# Antibody design against a DUF6455 domain-containing protein

A tryptophan in a helix near the N-terminus stands out in the binding site of this DUF6455 domain-containing protein from Roseisalinus antarcticus. Both chains of the starting antibody Fv close around it. All structures and binding outcomes here are model predictions, and none has been measured experimentally.

Target sequence: MPHYWLTLAMSKRLGADLATAWDDGTLDAETWACTVTECRKCSRPGACRKWLARPQHDMTPPAYCRNAAFLLDLATRQPGGTVAA

Starting antibody: VH: QVKLVESGGGVVQPGRSLRLSCEASGFTSDNHEDHWVRQAPGKGLEWVAVIGLTEDSTYYADSVKGRFTISRDNSKNTVFMQMDSLRAEDTAVYYCHRNNPFDLSGIEYWGQGTLVTVSS VL: DIQMTQSPSTLSASVGDRVTITCRASQFIRDYLAWYQQKPGKAPKLLIYKASSLKSGVPSRFSGSGSETHFTLTISSLQPDDVATYYCQEDLQFPFTFGQGTKVEIK

Computed backbone of the complex, before any changes:
């Protein structure tokens, strides 16, 4: 699975609504490209794919995810943010 | 005017190949994901393949993996699907579907579909 | 793969009736669920995204609800123009699976 799709899947799993972030200006094409580039630097894409395939709603990202802090920050800024501080 | 137009469908024997095209016009952004979705006659919808914002960001349903190849040529504003080793179960109307992962309410378009019939 | 099960498979109702279609996912999909309408000979049309968000231009008699694994599409007052087949689809993870469809008829 290409890193682009891992990045997108992780955003969905962590509850970061990309459409909302795009509308309010916190996400644009450049920022998204940087986010995908950070994922391409990851040495654990196989482990990431397995984590994403698990049927669970746990919002705790893998420790190795380079985008975890960014995606959780997006999720907590949005109305009804559910990520524990 | 924004539209997607599929072509390249037809009647072929099992084991043959077809190449589908989806020509996009009227789009002002490159922030799109292109999918192929198929529907067998009288049956439901089945997702087949996607190409993301980059041309190497492809993914396939298990039923077509290794036989079908999605690609995009931005200079022609066209998405392709090369279908090799066709089987009877590949008989369907094939839809081109474009969305924007950042704005589902703004970019959501389907072509009219093109029929592929695989029969002896 | 995530399996999406719709019920009923076919539904007949009178004009003005409240119509409810359900969709169940075989595993947790949060709210990554879309509803599509398809009329014979036409491409599908998006009605609802993210379980409950109404697509621009869709009549307000359509609404979506649910989360996790159980979702509903409701037509508050069925109209003749609503005769179609309705599909749910999860868009959490590949492959993006559709339900088998629900055909709605006027009777």
């Amino acid at each position: 699975m290409p890193h682009y799709w891992l990045t997108l899947a992780m955003s969905k799993r962590l509850g970061a609504d990309l459409a909302t972030a795009w509308d309010d200006g916190t996400l644009d094409a450049e920022t998204w490209a940087c986010t995908v580039t950070e994922c391409r630097k990851c040495s654990r894409p196989g482990a990431c794919r397995k984590w994403l395939a698990r049927p669970q709603h746990d919002m705790t990202p893998p420790a190795y995810c380079r985008n975890a802090a960014f995606l959780l920050d997006l999720a907590t800024r949005q109305p009804g943010g559910t990520v524990a501080a | 005017q924004v539209k997607l137009v599929e072509s390249g469908g037809g009647v072929v024997q099992p084991g043959r190949s077809l190449r589908l095209s989806c020509e996009a016009s009227g789009f002002t952004s490159d922030n799109h994901e292109d999918h192929w979705v198929r529907q067998a006659p009288g049956k439901g919808l089945e997702w087949v393949a996607v190409i993301g914002l980059t041309e190497d960001s492809t993914y396939y349903a298990d039923s077509v993996k290794g036989r079908f190849t999605i690609s995009r040529d931005n200079s022609k504003n066209t998405v392709f699907m090369q279908m090799d080793s066709l089987r009877a179960e590949d008989t369907a109307v094939y839809y081109c579907h474009r969305n924007n992962p950042f704005d589902l309410s703004g970019i959501e378009y389907w072509g009219q579909g093109t029929l592929v019939t695989v029969s002896s | 793969d995530i399996q999406m099960t719709q019920s009923p498979s076919t539904l007949s109702a009178s004009v003005g009736d409240r119509v409810t279609i359900t969709c169940r996912a075989s595993q947790f999909i949060r709210d990554y669920l879309a509803w599509y309408q398809q009329k014979p000979g036409k491409a599908p049309k998006l009605l609802i995204y993210k379980a409950s968000s109404l697509k621009s231009g869709v009549p307000s008699r359509f609404s979506g609800s649910g989360s996790e694994t159980h979702f509903t599409l409701t037509i508050s007052s069925l109209q003749p123009d609503d005769v179609a087949t309705y599909y749910c689809q999860e868009d959490l993870q590949f492959p993006f699976t559709f339900g088998q469809g629900t055909k709605v008829e006027i009777k």

Numbering runs sequentially along each chain, without an antibody numbering scheme. Each design is compared with the parent sequence, the best one so far.

## Heavy-chain Val50 to Leu and Ser57 to Val

In CDR-H2, Val50 rests against target Trp5, while Ser57 touches target Tyr4 and Trp5 and makes a backbone hydrogen bond to Trp5. With both mutated, the modelled interaction gets much weaker, and the parent sequence stays. No reliable pose emerges. Extra bulk may crowd Trp5, but neither mutation can be blamed individually.

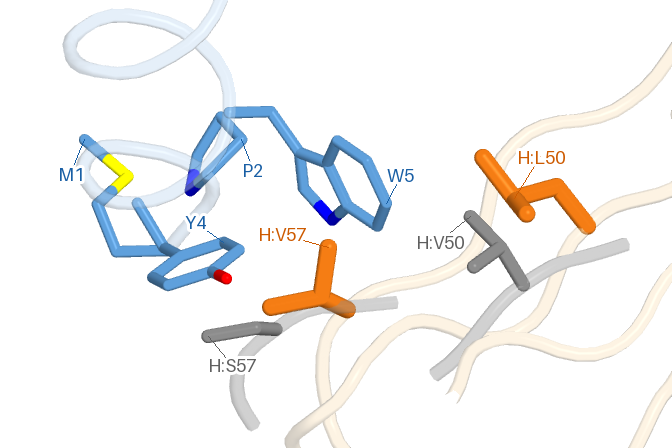
Heavy-chain Val50 to Leu and Ser57 to Val near target Tyr4 and Trp5, with old side chains in gray, new ones in orange and target residues in blue. The close-ups each come from a single predicted structure, whose polar contacts are dashed; some don't hold up in repeat predictions, and the text doesn't count them.

## Light-chain Arg30 to Glu

Arg30 in CDR-L1 lies against target Met59. Reversing its charge is expected to reduce affinity, so the mutation is dropped. The model cannot place this antibody with confidence, and the original methionine contact does little to explain why.

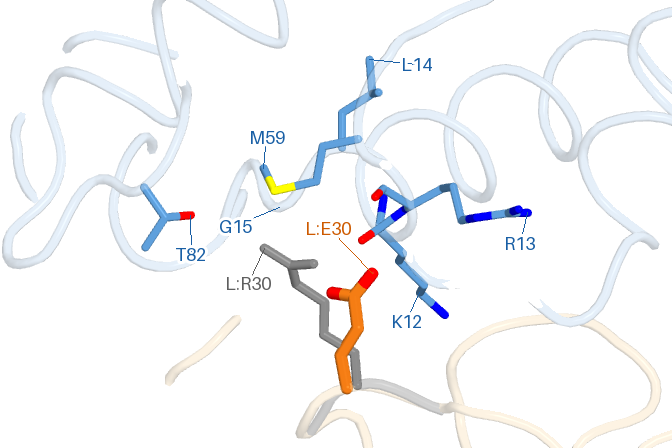
Light-chain Arg30 to Glu, overlaid on the earlier pose, near target Lys12, Arg13 and Met59.

## Light-chain Phe28 to Tyr

Phe28, also in CDR-L1, meets target loop residues Gln56 and His57. Adding a hydroxyl leaves predicted affinity about the same, and Phe stays. Tyr touches His57 but not Gln56, and heavy-chain Asn31 loses contact with target Trp22. The hydroxyl apparently finds no useful partner.

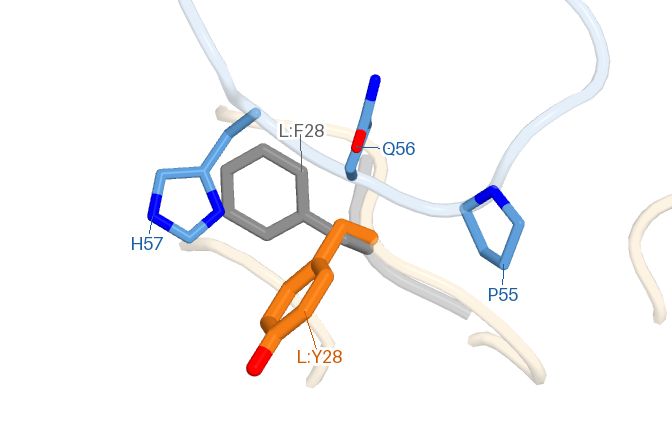
Light-chain Phe28 to Tyr beside target Pro55, Gln56 and His57.

## Heavy-chain Asn31 to Phe

Asn31 in CDR-H1 sits against target Trp22. With Phe here, the modelled interaction gets stronger, and this design becomes the parent sequence.

The ring reaches target Ala29 and Trp32 as well as Trp22, probably covering this nonpolar patch better than a small amide can. Heavy-chain Phe102 gains target Leu8, heavy-chain Asp103 meets Trp22, and light-chain Arg30 hydrogen-bonds to the target's Arg13 backbone. A salt bridge between light-chain Lys50 and target Asp17 is lost.

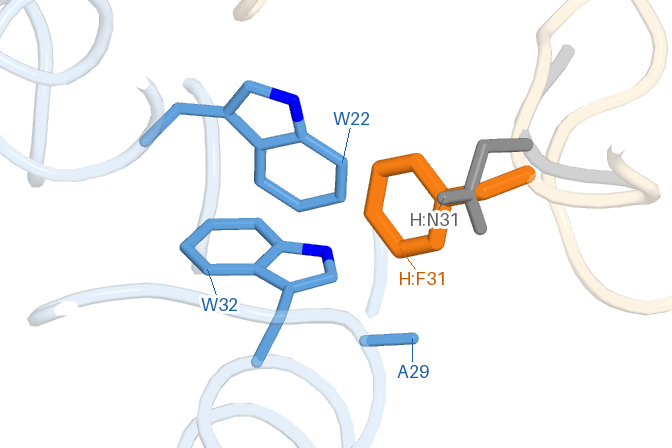
Heavy-chain Asn31 to Phe with target Trp22, Ala29 and Trp32.

## Heavy-chain Phe31 to Asp

The newly installed Phe31 covers target Trp22, Ala29 and Trp32. Replacing it with Asp is expected to reduce affinity sharply, so Phe is retained. No dependable pose is found. A carboxylate is costly to strip of water, and this hydrophobic patch likely offers little in return.

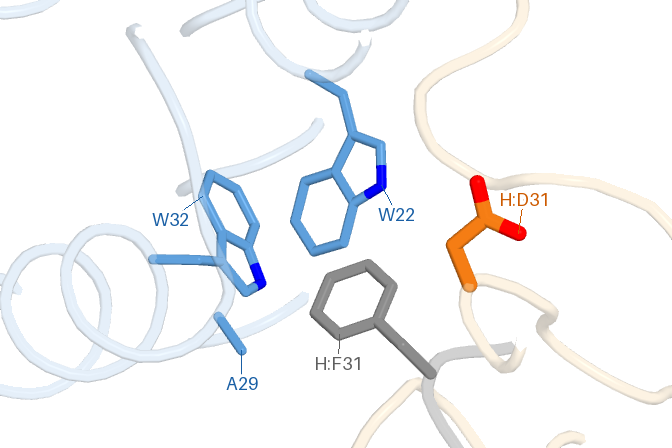
Heavy-chain Phe31 to Asp with target Trp22, Ala29 and Trp32.

## Light-chain Asp91 to Tyr

Asp91 in CDR-L3 makes a backbone hydrogen bond with target Lys12. The modelled interaction gets weaker with Tyr, which is not kept.

That bond survives, but the pose shifts. Heavy-chain Phe31 trades target Ala29 and Trp32 for Leu18 and Ala19, and heavy-chain Ser57 loses its bond to target Trp5. The larger side chain may disturb how the antibody sits, at a cost that a new hydrogen bond from heavy-chain Asp30 to target Trp22 does not repay.

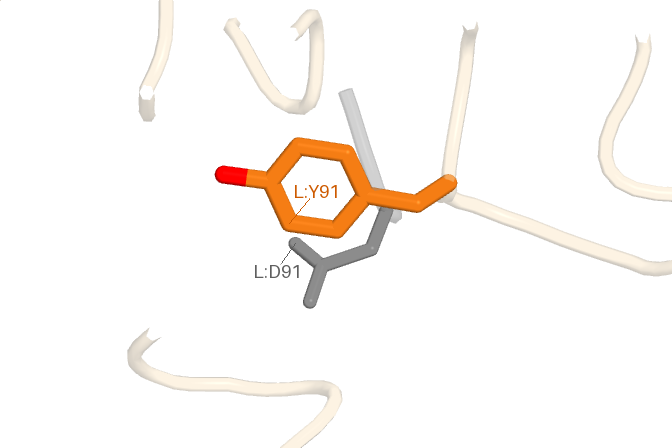
Light-chain Asp91 to Tyr, with no target residue close enough to be drawn.

## Heavy-chain Glu33 to Tyr

Glu33 in CDR-H1 leans on target Trp5. Tyr in its place is expected to reduce affinity, and the parent sequence is unchanged.

The ring touches target Tyr4, Trp5 and Leu8, and the residue hydrogen-bonds to Tyr4, while light-chain Arg30 loses its bond to the target's Arg13 backbone. The richer local packing does not explain the decline; the acidic group itself may matter.

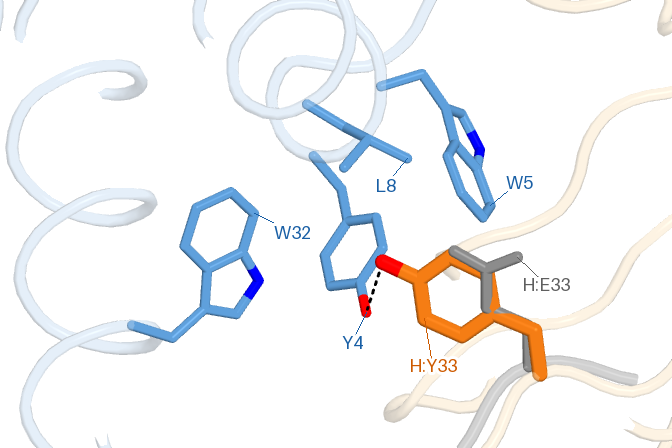
Heavy-chain Glu33 to Tyr among target Tyr4, Trp5, Leu8 and Trp32.

## Heavy-chain Ser57 to Thr

In the parent sequence, Ser57 touches target Tyr4 and forms a backbone hydrogen bond with Trp5. An added methyl group makes the modelled interaction weaker, so Ser remains. Thr packs against both aromatics but lacks that bond, and heavy-chain Asp103 leaves target Trp22. Branching close to the backbone may interfere with the local geometry.

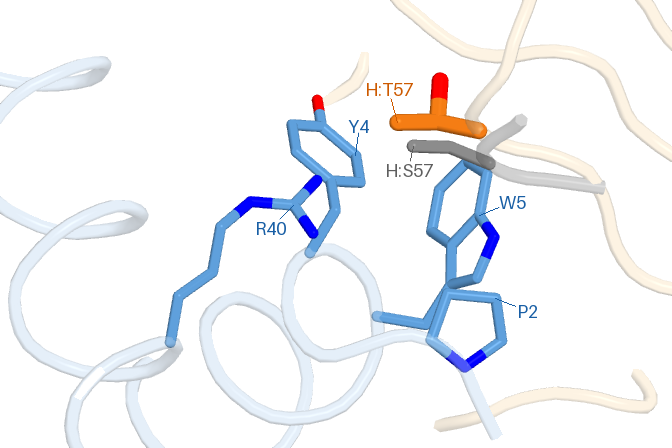
Heavy-chain Ser57 to Thr near target Pro2, Tyr4, Trp5 and Arg40.

## Heavy-chain Asp56 to Tyr

Asp56 in CDR-H2 only grazes target Pro2. A large drop in affinity is predicted for Tyr, and it is discarded.

Tyr makes no consistent target contact. Heavy-chain Ser57 loses its bond to target Trp5 and heavy-chain Phe102 leaves target Trp22, although heavy-chain Glu33 hydrogen-bonds to target Tyr4. The effect seems indirect, perhaps through the shape or charge of CDR-H2.

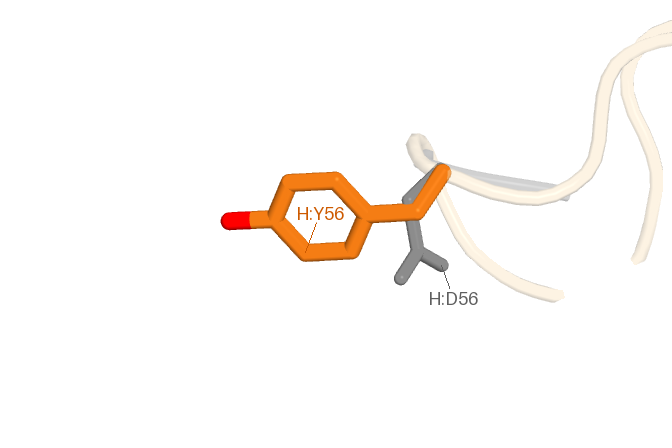
Heavy-chain Asp56 to Tyr, with the earlier antibody overlaid on the new pose and no target residue near enough to be drawn.

## Heavy-chain Asp56 to Thr and light-chain Phe28 to Arg

Asp56 lies at the fringe of target Pro2, and Phe28 rests on target His57. Together, these mutations make the modelled interaction weaker, and neither carries forward.

Thr56 still only brushes Pro2, while Arg28 adds a hydrogen bond to His57. The backbone bond to target Trp5 moves from heavy-chain Ser57 to Thr58. Both replacements of Asp56 thus accompany an altered grip on Trp5, though this design cannot separate its two mutations.

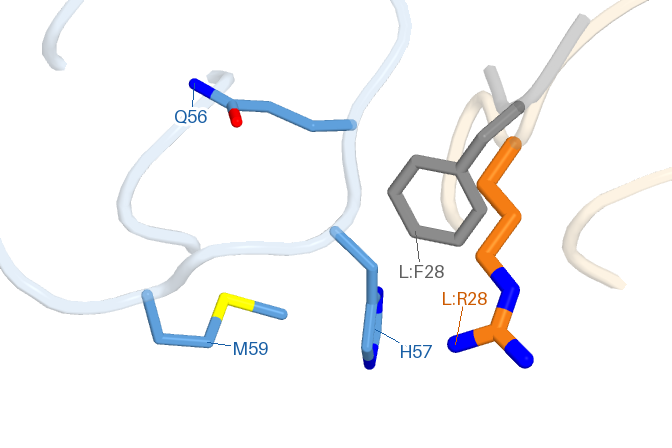
Light-chain Phe28 to Arg near target Gln56, His57 and Met59.

## Light-chain Gln93 to Phe

Gln93 in CDR-L3 just reaches target Arg13 and Leu52. Predicted affinity is essentially unchanged with Phe, so the parent sequence stands.

The ring settles among target Trp5, Leu6, Ala9, Arg49 and Leu52. Meanwhile, heavy-chain Phe31 loses target Ala29 and Trp32, and heavy-chain Asp103 loses Trp22. Gains on one side may be offset on the other.

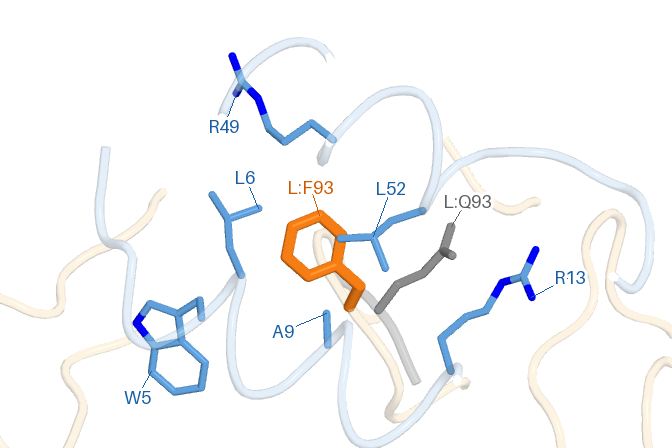
Light-chain Gln93 to Phe among target Trp5, Leu6, Ala9, Arg13, Arg49 and Leu52.

## Heavy-chain Glu33 to Leu

Here Leu replaces the Glu33 side chain that lies against target Trp5. The modelled interaction gets far weaker, and Glu stays.

Leu touches target Tyr4 and Trp5, but heavy-chain Ser57 and light-chain Arg30 lose their hydrogen bonds to target Trp5 and Arg13, respectively. With Tyr doing less harm than Leu, this position seems to need polar character despite its aromatic surroundings.

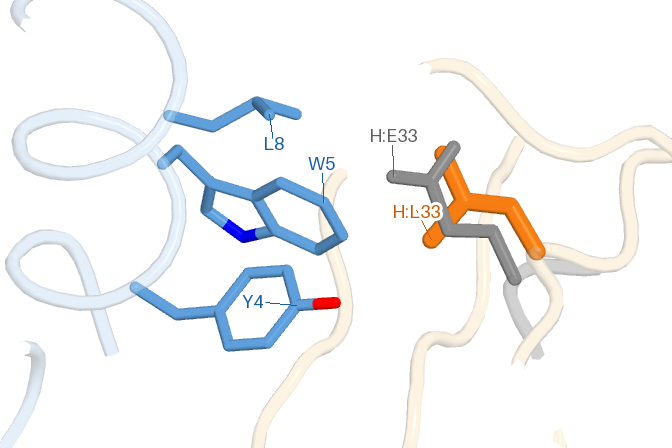
Heavy-chain Glu33 to Leu near target Tyr4, Trp5 and Leu8.

## Heavy-chain Ser57 to Asp

Ser57 contributes its contact with target Tyr4 and its backbone bond to Trp5. Asp is expected to enhance affinity, and it joins Phe31 in the parent sequence.

Asp keeps that bond, packs against both aromatics and forms a salt bridge with target Arg40. Unlike Thr or Val, it does not branch at the beta carbon, so it plausibly adds a complementary charge without disturbing the backbone.

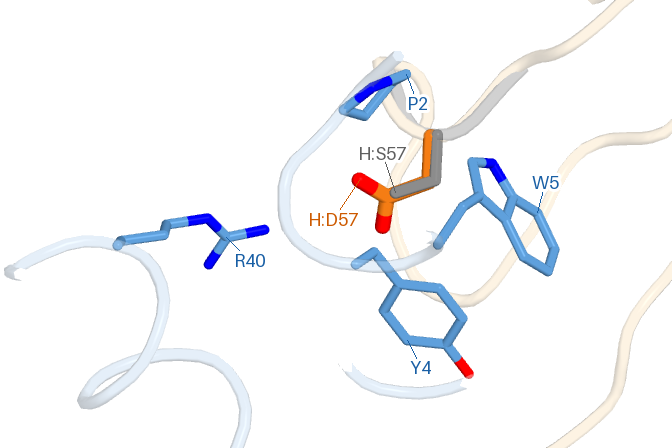
Heavy-chain Ser57 to Asp near target Pro2, Tyr4, Trp5 and Arg40.

## Light-chain Gln93 to Tyr

Gln93 now makes only a glancing contact with target Leu52. With Tyr, the modelled interaction holds about level, and the mutation is not adopted.

Tyr lies against target Met1, Ala9 and Leu52, and light-chain Phe94 also reaches Met1. However, the salt bridge from heavy-chain Asp57 to target Arg40 disappears. As with Phe, added packing appears to be balanced by a loss elsewhere.

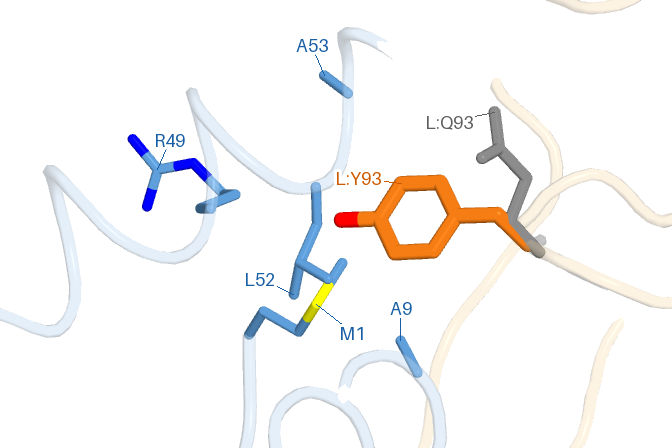
Light-chain Gln93 to Tyr near target Met1, Ala9, Arg49, Leu52 and Ala53.

## Heavy-chain Phe31 to Leu and Phe102 to Ile

Phe31 covers target Trp22, Ala29 and Trp32, while Phe102 in CDR-H3 nestles among target Leu8, Leu18, Trp22, Leu27 and Trp32. Making both aliphatic is expected to reduce affinity greatly, so both rings are kept.

Leu31 misses Ala29 and Ile102 misses Leu8. Heavy-chain Asp57 loses its bond to target Trp5, and heavy-chain Asp103 approaches the like-charged target Asp23. The smaller side chains probably underfill the patch, though their separate shares are unknown.

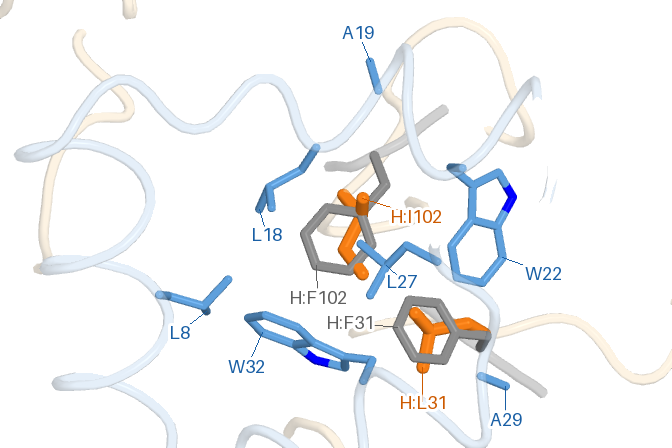
Heavy-chain Phe31 to Leu and Phe102 to Ile near target Leu8, Leu18, Trp22, Leu27, Ala29 and Trp32.

## Heavy-chain Phe102 to Ser

This design changes only Phe102, the ring set among target Leu8, Leu18, Trp22, Leu27 and Trp32. The modelled interaction gets much weaker, and the parent sequence is retained.

Ser merely skims target Lys12, Leu18 and Ala19. The pose shifts, heavy-chain Phe31 leaves target Ala29 and Trp32, and heavy-chain Asp57 loses its bond to target Trp5. Phe102 therefore looks like a hydrophobic anchor that also positions other loops.

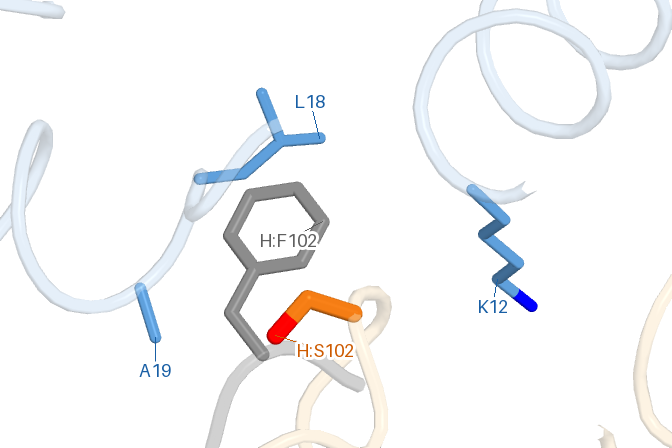
Heavy-chain Phe102 to Ser near target Lys12, Leu18 and Ala19, with the earlier antibody overlaid on the new pose.

## Light-chain Gln93 to Tyr and Phe96 to Tyr

In CDR-L3, Gln93 grazes target Leu52 and Phe96 grazes target Lys12. The pair of tyrosines is expected to enhance affinity, and both enter the parent sequence.

Tyr93 packs against target Met1, Ala9, Leu52 and Ala53, while Tyr96 hydrogen-bonds to Lys12. The salt bridge from heavy-chain Asp57 to target Arg40 persists. Since Tyr93 alone makes little difference, the added hydroxyl at position 96 likely tips the balance, although it may need Tyr93 to do so.

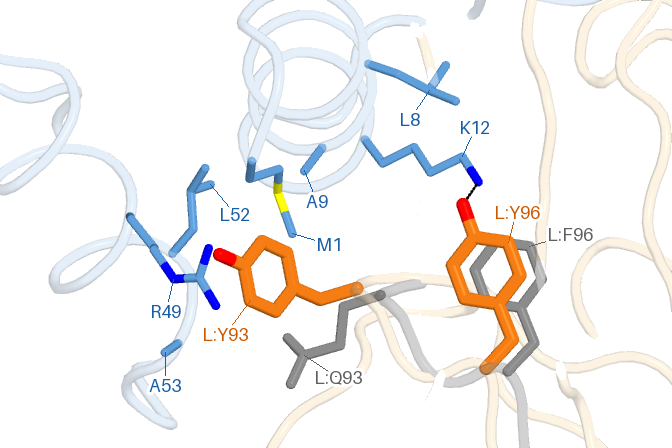
Light-chain Gln93 to Tyr and Phe96 to Tyr near target Met1, Ala9, Lys12, Leu52 and Ala53.

## The resulting antibody

The best design overall carries heavy-chain Asn31 to Phe and Ser57 to Asp, with light-chain Gln93 to Tyr and Phe96 to Tyr. Its modelled interaction is far stronger than that of the starting antibody, and its interface is predicted with confidence.

Final sequence: VH: QVKLVESGGGVVQPGRSLRLSCEASGFTSDFHEDHWVRQAPGKGLEWVAVIGLTEDDTYYADSVKGRFTISRDNSKNTVFMQMDSLRAEDTAVYYCHRNNPFDLSGIEYWGQGTLVTVSS VL: DIQMTQSPSTLSASVGDRVTITCRASQFIRDYLAWYQQKPGKAPKLLIYKASSLKSGVPSRFSGSGSETHFTLTISSLQPDDVATYYCQEDLYFPYTFGQGTKVEIK

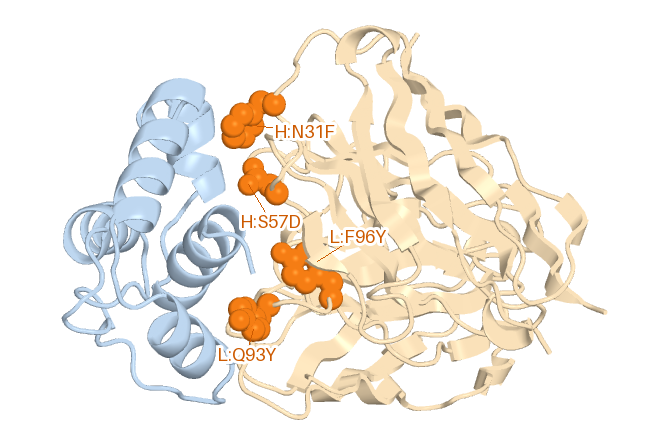
The whole final complex, with the target in pale blue, the antibody in pale orange and side chains that differ from the start as orange spheres.

## What the target wants from a binder

The predictions favor aromatic rings at heavy-chain positions 31 and 102, covering the hydrophobic patch around target Trp22 and Trp32. Near target Tyr4 and Trp5, they favor heavy-chain Glu33, Asp56 and Asp57, with Asp57 holding the backbone bond to Trp5 and pairing with target Arg40. Target Lys12 suits hydrogen-bonding partners at light-chain Asp91 and Tyr96, and light-chain Tyr93 adds packing toward target Leu52 in that setting.

The models disfavor small polar replacements for the two heavy-chain rings, Leu or Tyr at heavy-chain position 33, beta branching at heavy-chain position 57, Tyr at heavy-chain position 56 or light-chain position 91, and Glu at light-chain position 30. Extra contacts alone do not reliably raise predicted affinity, so each mutation is best judged by what it preserves across the whole interface.